Designing a minibinder for the ApaG domain of polymerase delta-interacting protein 2

A binding site built largely from β-strands posed a mixed chemical problem. On the ApaG domain of human polymerase delta-interacting protein 2, aromatic and aliphatic side chains lay among arginines, so a binder had to cover nonpolar surface while leaving charged groups either paired or in water.

Target sequence: RETTENIRVTVIPFYMGMREAQNSHVYWWRYCIRLENLDSDVVQLRERHWRIFSLSGTLETVRGRGVVGREPVLSKEQPAFQYSSHVSLQASSGHMWGTFRFERPDGSHFDVRIPPFSLESNKDEK

Starting binder, a helical design of 80 residues: MLTKEEQLKILEEETPPKIIALHDKKKKIKQKFYDELKAKGIDYEDGEPSDELNEELNRLQKEINDLQWEYSDKADKIEQ

A model of the two together, with the target as the first chain:
Amino acid sequence: RETTENIRVTVIPFYMGMREAQNSHVYWWRYCIRLENLDSDVVQLRERHWRIFSLSGTLETVRGRGVVGREPVLSKEQPAFQYSSHVSLQASSGHMWGTFRFERPDGSHFDVRIPPFSLESNKDEK
Amino acid sequence: MLTKEEQLKILEEETPPKIIALHDKKKKIKQKFYDELKAKGIDYEDGEPSDELNEELNRLQKEINDLQWEYSDKADKIEQ
Repeated sequence: RETTENIRVTVIPFYMGMREAQNSHVYWWRYCIRLENLDSDVVQLRERHWRIFSLSGTLETVRGRGVVGREPVLSKEQPAFQYSSHVSLQASSGHMWGTFRFERPDGSHFDVRIPPFSLESNKDEK
Repeated sequence: MLTKEEQLKILEEETPPKIIALHDKKKKIKQKFYDELKAKGIDYEDGEPSDELNEELNRLQKEINDLQWEYSDKADKIEQ
């Protein structure tokens, strides 16, 4: 849960299990993200920039336009956007964090932080 | 003078050990708490950490978060 420039970002991860491939263990999670525009100004999500850390010591970066193939507009009429996606690691735990880049009507941009969250596969609670 | 790729590689080699160490420290604190619940016969799904324990865990999580953002800032600066 984080608020930057009147955009509230909420992330809820769900551990989905481990699958044993023939030569490896693949752990996977879903995560639900809710974006809320707390201001009346119109903004549009343009880019995502994820950092993914595996406790095996691996750091990955994912960049792209939009989320789930969309570039949602957050307005007074439709101030919230919610989506889910998934991630897999070959380690039993890790962390994700990053930024969303929004665009204002005048063409200026600002970055909104995505709060770091843990990807856990043991019985540790949230 | 180091290239962008060399600077990023150094950064990616320096950061994980620091985060892993803090994560391990948190794990040990959580394990000690769960061992204490077990000794008392309390189901660890029902137990709650003390305020003092929660503060320590939050402090460690903040150190982890700070390292993650420090990495992001440095990596962004290297890449322009």

All structures, and all judgments of whether binding rose, fell or held, were computed rather than measured. Each trial modified the baseline, meaning the best design up to that point.

1. With I20F/Y34K/N65V/W69R installed, the design was predicted to be an inferior binder. Originally, I20 on binder helix 1 lay against target F53 and L55, while Y34 had no steady partner. On helix 2, N65 met target P116, and W69 covered W97, G98, R113 and P116. The variant could not be placed reliably. Exchanging a broad ring for a positive charge beside target R113 was a plausible cause, but no substitution was isolated. The starting design remained the baseline.

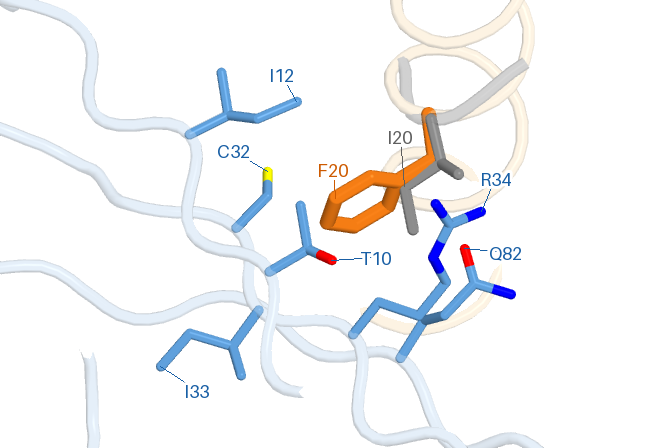
I20F, with the old binder laid onto the new pose, showing the old side chain in gray, the new in orange, and target T10, I12, C32, I33, R34 and Q82 in blue. Throughout, dashed lines are the polar contacts of just the one model drawn; the discussion ignores those that don't recur across predictions.

2. Owing to E12K/Q68L, the modelled complex strengthened greatly. On helix 2, Q68 had rested against target W97 and made a backbone hydrogen bond to it. Leucine kept both interactions and also reached target H95 and P116, whose rings probably suited a nonpolar neighbor better than an amide. Target H95 also gained packing from binder I64 and a hydrogen bond from binder H23. On helix 1, K12 only grazed target L59, where glutamate had packed. The contacts pointed toward Q68L without separating the two substitutions, and both were carried forward.

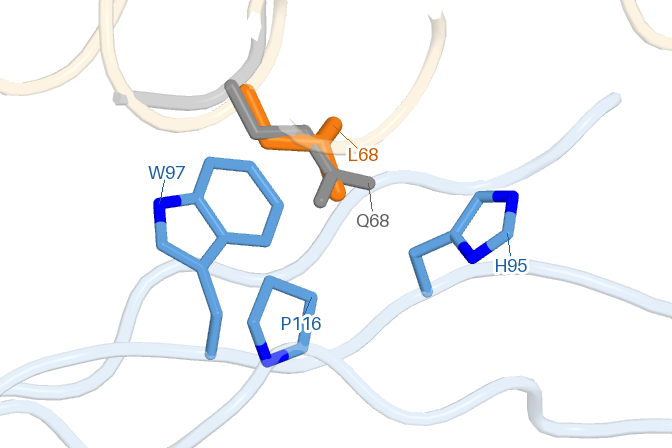
Q68L with target H95, W97 and P116.

3. The binder with D24N/E45K/E63Q/D73E was expected to bind about as avidly as the baseline. These positions, spread over both helices and the connecting loop, had no steady target contact before or after. Binder I20 gained packing against target F53, while the hydrogen bond from H23 and the salt bridge from binder E79 to target R63 disappeared. Neither polar interaction appeared essential, and the baseline was kept.

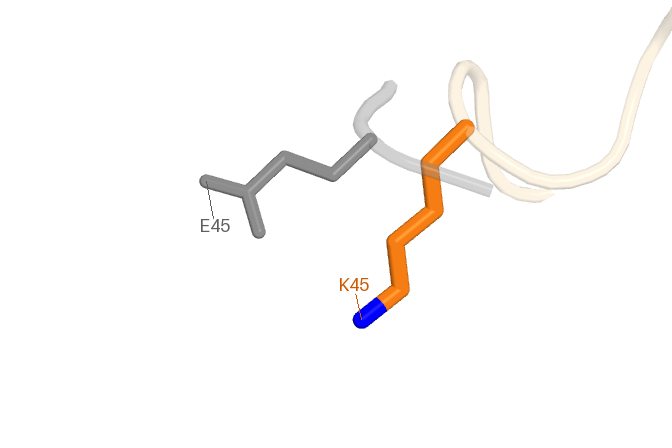
E45K, with no target residue near enough to draw.

4. With P16A/D73E applied, predicted binding was maintained. P16 on helix 1 had touched target F53, G57 and L59, whereas the smaller alanine reached only G57. E73 on helix 2 just brushed target R113. Among other shifts, binder K12 packed against target L59 and hydrogen-bonded to its backbone, perhaps making up for the missing proline ring. Neither substitution was retained.

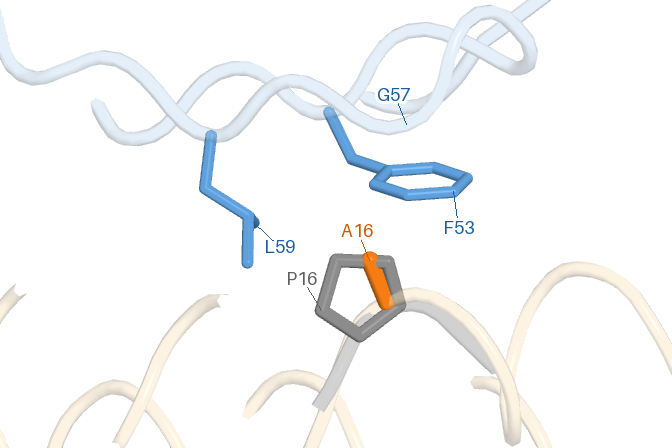
P16A with target F53, G57 and L59.

5. Installing K12E/Y34F/E48D/I64L gave what was computed to be a poorer binder. On helix 2, L64 scarcely reached target H95, against which isoleucine had packed, and binder L68 lost that contact too. Leucine branches farther from the backbone than isoleucine, so a poorer fit around H95 may have mattered. The charge reversal at position 12 could also have contributed, although glutamate regained packing against target L59. F34 met target E125 and K126, and loop residue D48 had no partner. The baseline stood.

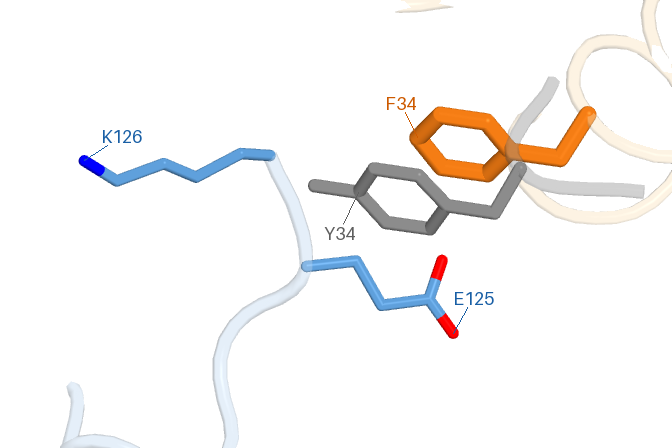
Y34F with target E125 and K126.

6. With P16A/F33W, the modelled complex stayed about as strong as before. Alanine again kept target G57 while giving up F53 and L59, and binder K12 again found the backbone of target L59. Position 33 on helix 1 made no lasting contact with either ring, so the larger aromatic added nothing evident to the interface. The pair was set aside.

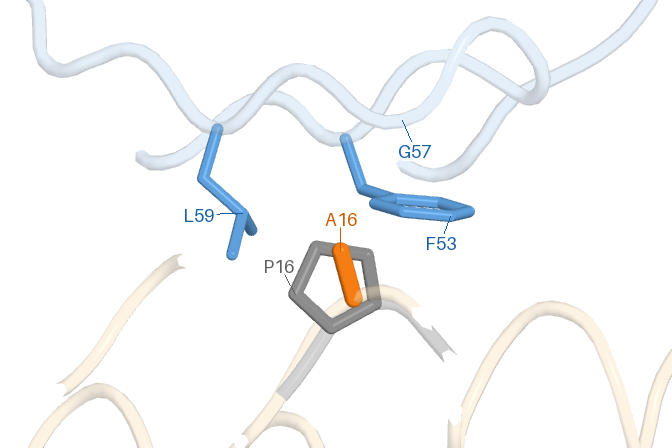
P16A beside target F53, G57 and L59.

7. The design carrying P16A/Y34F/E36D was predicted to bind as avidly as the baseline, which was retained. All three substitutions lay on helix 1. A16 touched only target G57, position 34 lost its contact with target K126, and position 36 had none to lose. Because Y34F was tolerated here, it seemed a less likely explanation for the decline in trial 5.

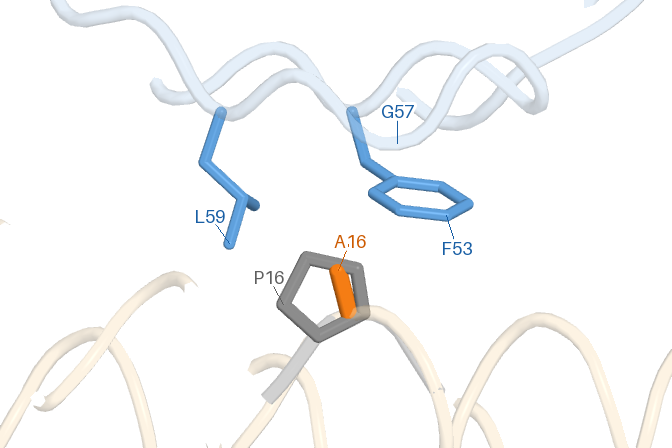
Target F53, G57 and L59 around P16A.

8. With Q31W/I64H/W69M/E79Q applied, computed binding was sharply reduced. Q31 had no steady partner, but the other three residues belonged to the binding face of helix 2. I64 had met target H95, W69 had spanned W97, G98, R113 and P116, and E79 had paired with R63. No dependable bound arrangement emerged. Methionine lacks tryptophan's flat surface, histidine is more polar than isoleucine, and glutamine cannot form a salt bridge, so several losses may have combined. All four were discarded.

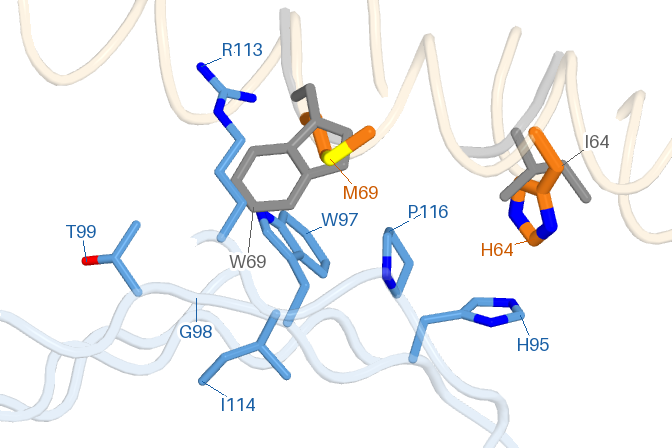
W69M/I64H with target H95, W97, G98, T99, R113, I114 and P116.

9. With Y34K/E45K installed, the design was modelled as an equivalent binder. K34 on helix 1 lay against target K126 as tyrosine had, although it brought two positive charges close together. Flexible lysines can turn their charges toward water, which may have limited the cost. Loop position 45 still made no steady contact, and the baseline did not change.

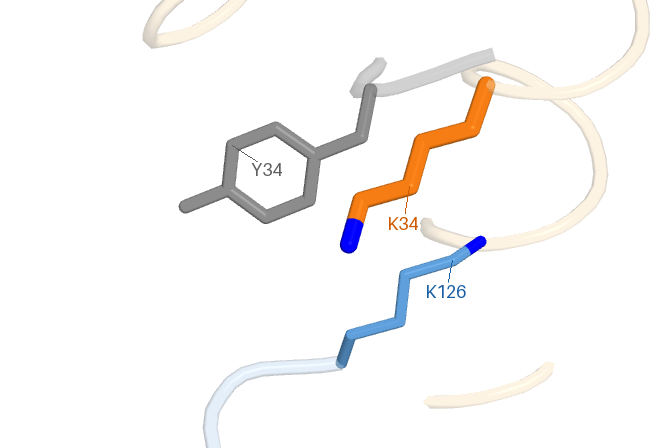
Y34K with target K126.

10. Owing to K30R/Y34K/E45K, the predicted complex strengthened slightly. Only K30R, on helix 1, distinguished this variant from the previous one, suggesting that arginine supplied the small gain in this setting. Yet neither residue at position 30 held a steady target contact, K45 had none, and K34 merely skimmed target K126. The contacts left the gain unexplained. All three substitutions entered the baseline.

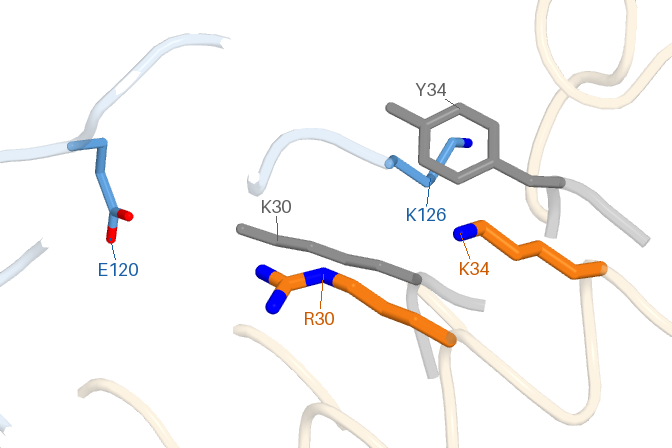
Y34K/K30R with target E120 and K126.

11. The binder with P16A/F33W/K40E/D73E was expected to match the new baseline in affinity. As earlier, alanine's reduced packing came with a hydrogen bond from binder K12 to the backbone of target L59. W33 and E40 on helix 1 found no partners, and E73 lightly touched target R113. Binder Y44 in the loop gained contacts with target E125, without evident net benefit. Nothing was carried forward.

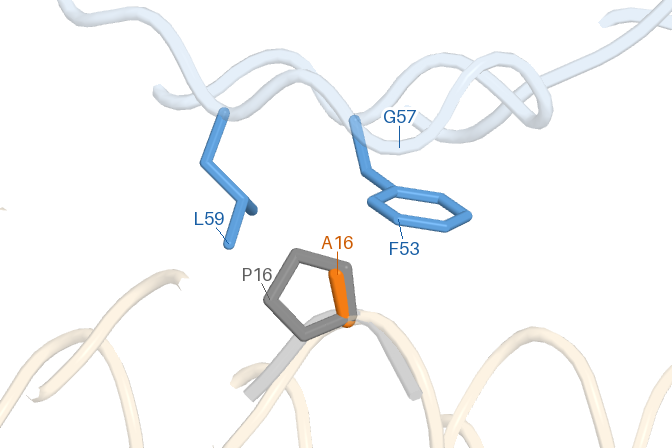
P16A near target F53, G57 and L59.

12. With P16A/A21I/K26M applied, predicted binding was reduced. Alanine showed its usual contact with target G57, while positions 21 and 26 on helix 1 had no steady partners before or after. Binder H23 lost its hydrogen bond to target H95, but that had also happened in neutral trials. Binder D24 came close to target E125, so repulsion between the two acids was possible, though the contacts gave no firm explanation. The variant was dropped.

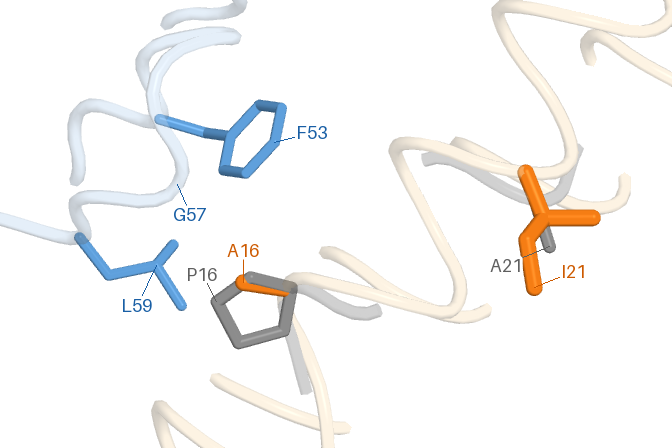
P16A/A21I with target F53, G57 and L59.

13. Installing I19W/Y44H/S72E produced a far inferior binder in the predictions. I19 on helix 1 had packed against target F53, S72 on helix 2 had hydrogen-bonded to target W97, and loop residue Y44 had only grazed target E125. The variant's position on the target was uncertain. Tryptophan may have crowded F53, or glutamate may have forced a charge into space suited to a small hydroxyl. These effects could not be separated, and the baseline was kept.

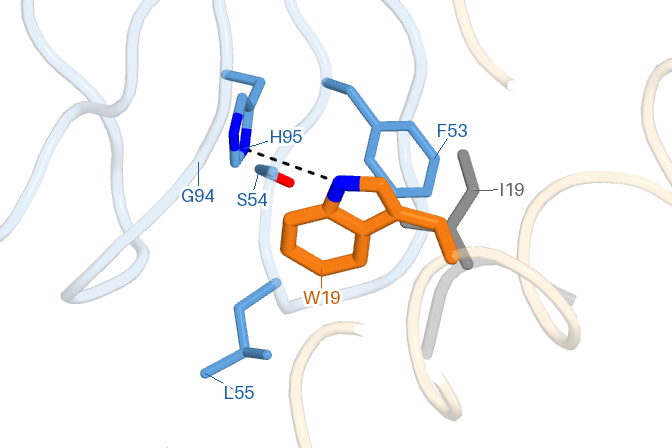
I19W with target F53, S54, L55, G94 and H95.

14. Owing to M1G/E13K/A21I/L67V, the computed complex became slightly stronger. The substitutions lay at the amino terminus, on helix 1 and on helix 2, and none of these positions contacted the target steadily before or after. An indirect effect of charge or helix packing was conceivable, but the contacts did not reveal one. All four were carried forward, and the inclusion of A21I argued against blaming it alone for trial 12.

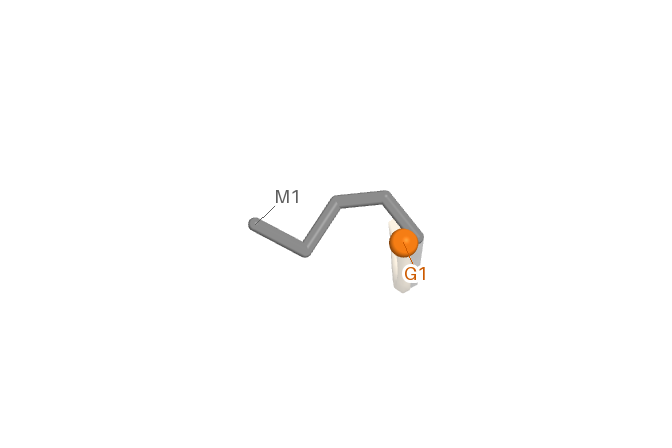
M1G, with no target residue close enough to show.

15. The binder with P16L/R30K/K34F was predicted to bind less avidly than the baseline. On helix 1, L16 kept target F53 and G57 but lost L59, as did binder T15. Alanine had also lost L59 without a penalty, so leucine's bulk was a likelier problem than that loss alone. Replacing two residues adopted in trial 10 could equally have mattered, even though K30 formed a salt bridge with target E120 and F34 met target E125. The substitutions were rejected.

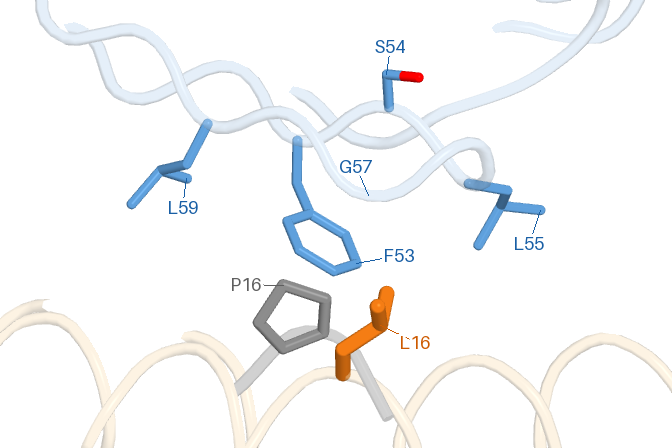
P16L with target F53, S54, L55, G57 and L59.

16. With P16A/K40Q applied, modelled binding was maintained. Alanine once more touched only target G57, accompanied by the hydrogen bond from binder K12 to target L59, while position 40 stayed free. Binder R30 gained hydrogen bonds to the backbone of target E125 and K126, and binder E79 lost its salt bridge to target R63. These shifts apparently balanced, and neither substitution was adopted.

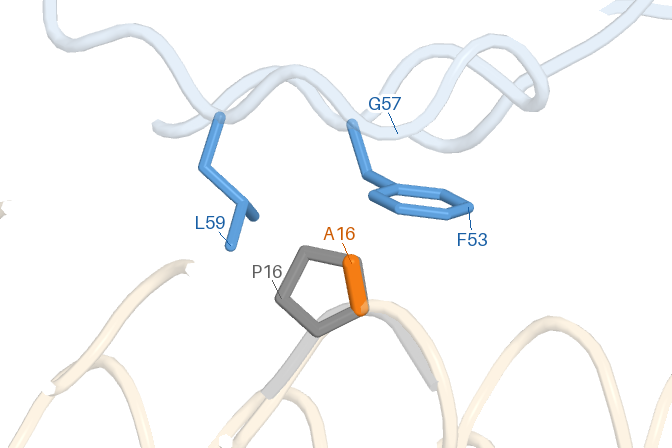
P16A alongside target F53, G57 and L59.

The best design came from trial 14 and carried M1G/E12K/E13K/A21I/K30R/Y34K/E45K/L67V/Q68L. It was predicted to bind far better than the start, with moderate confidence in the modelled interface.

Final sequence: GLTKEEQLKILKKETPPKIIILHDKKKKIRQKFKDELKAKGIDYKDGEPSDELNEELNRLQKEINDVLWEYSDKADKIEQ

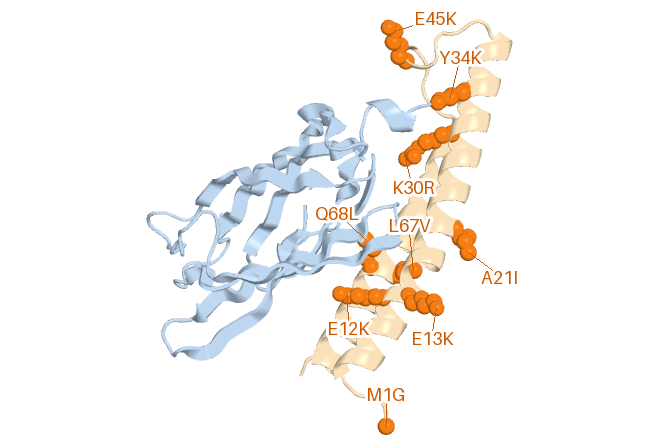
The whole final complex, with the target pale blue, the binder pale orange, and side chains that differ from the start as orange spheres.

The predictions favored nonpolar coverage of target H95, W97 and P116 by helix 2, using isoleucine at binder position 64, leucine at 68 and tryptophan at 69. The largest gain came when L68 arrived together with K12. Around this core, binder N65 met target P116, Y71 covered target L59 and W97, and the small S72 hydrogen-bonded to W97. The binder's acidic D76 and E79 paired with target R51, and E79 also with R63, although that last bridge appeared dispensable.

On helix 1, the favored design set T15, P16, I19 and H23 against the target patch of F53, L55, G57 and L59, with either proline or alanine acceptable at 16. The predictions disfavored variants that replaced I64 or W69, added bulk at 16, 19 or 20, or placed a charge at 72, though each warning came from combined substitutions. Extra contacts with target E125 and K126 brought no consistent predicted benefit.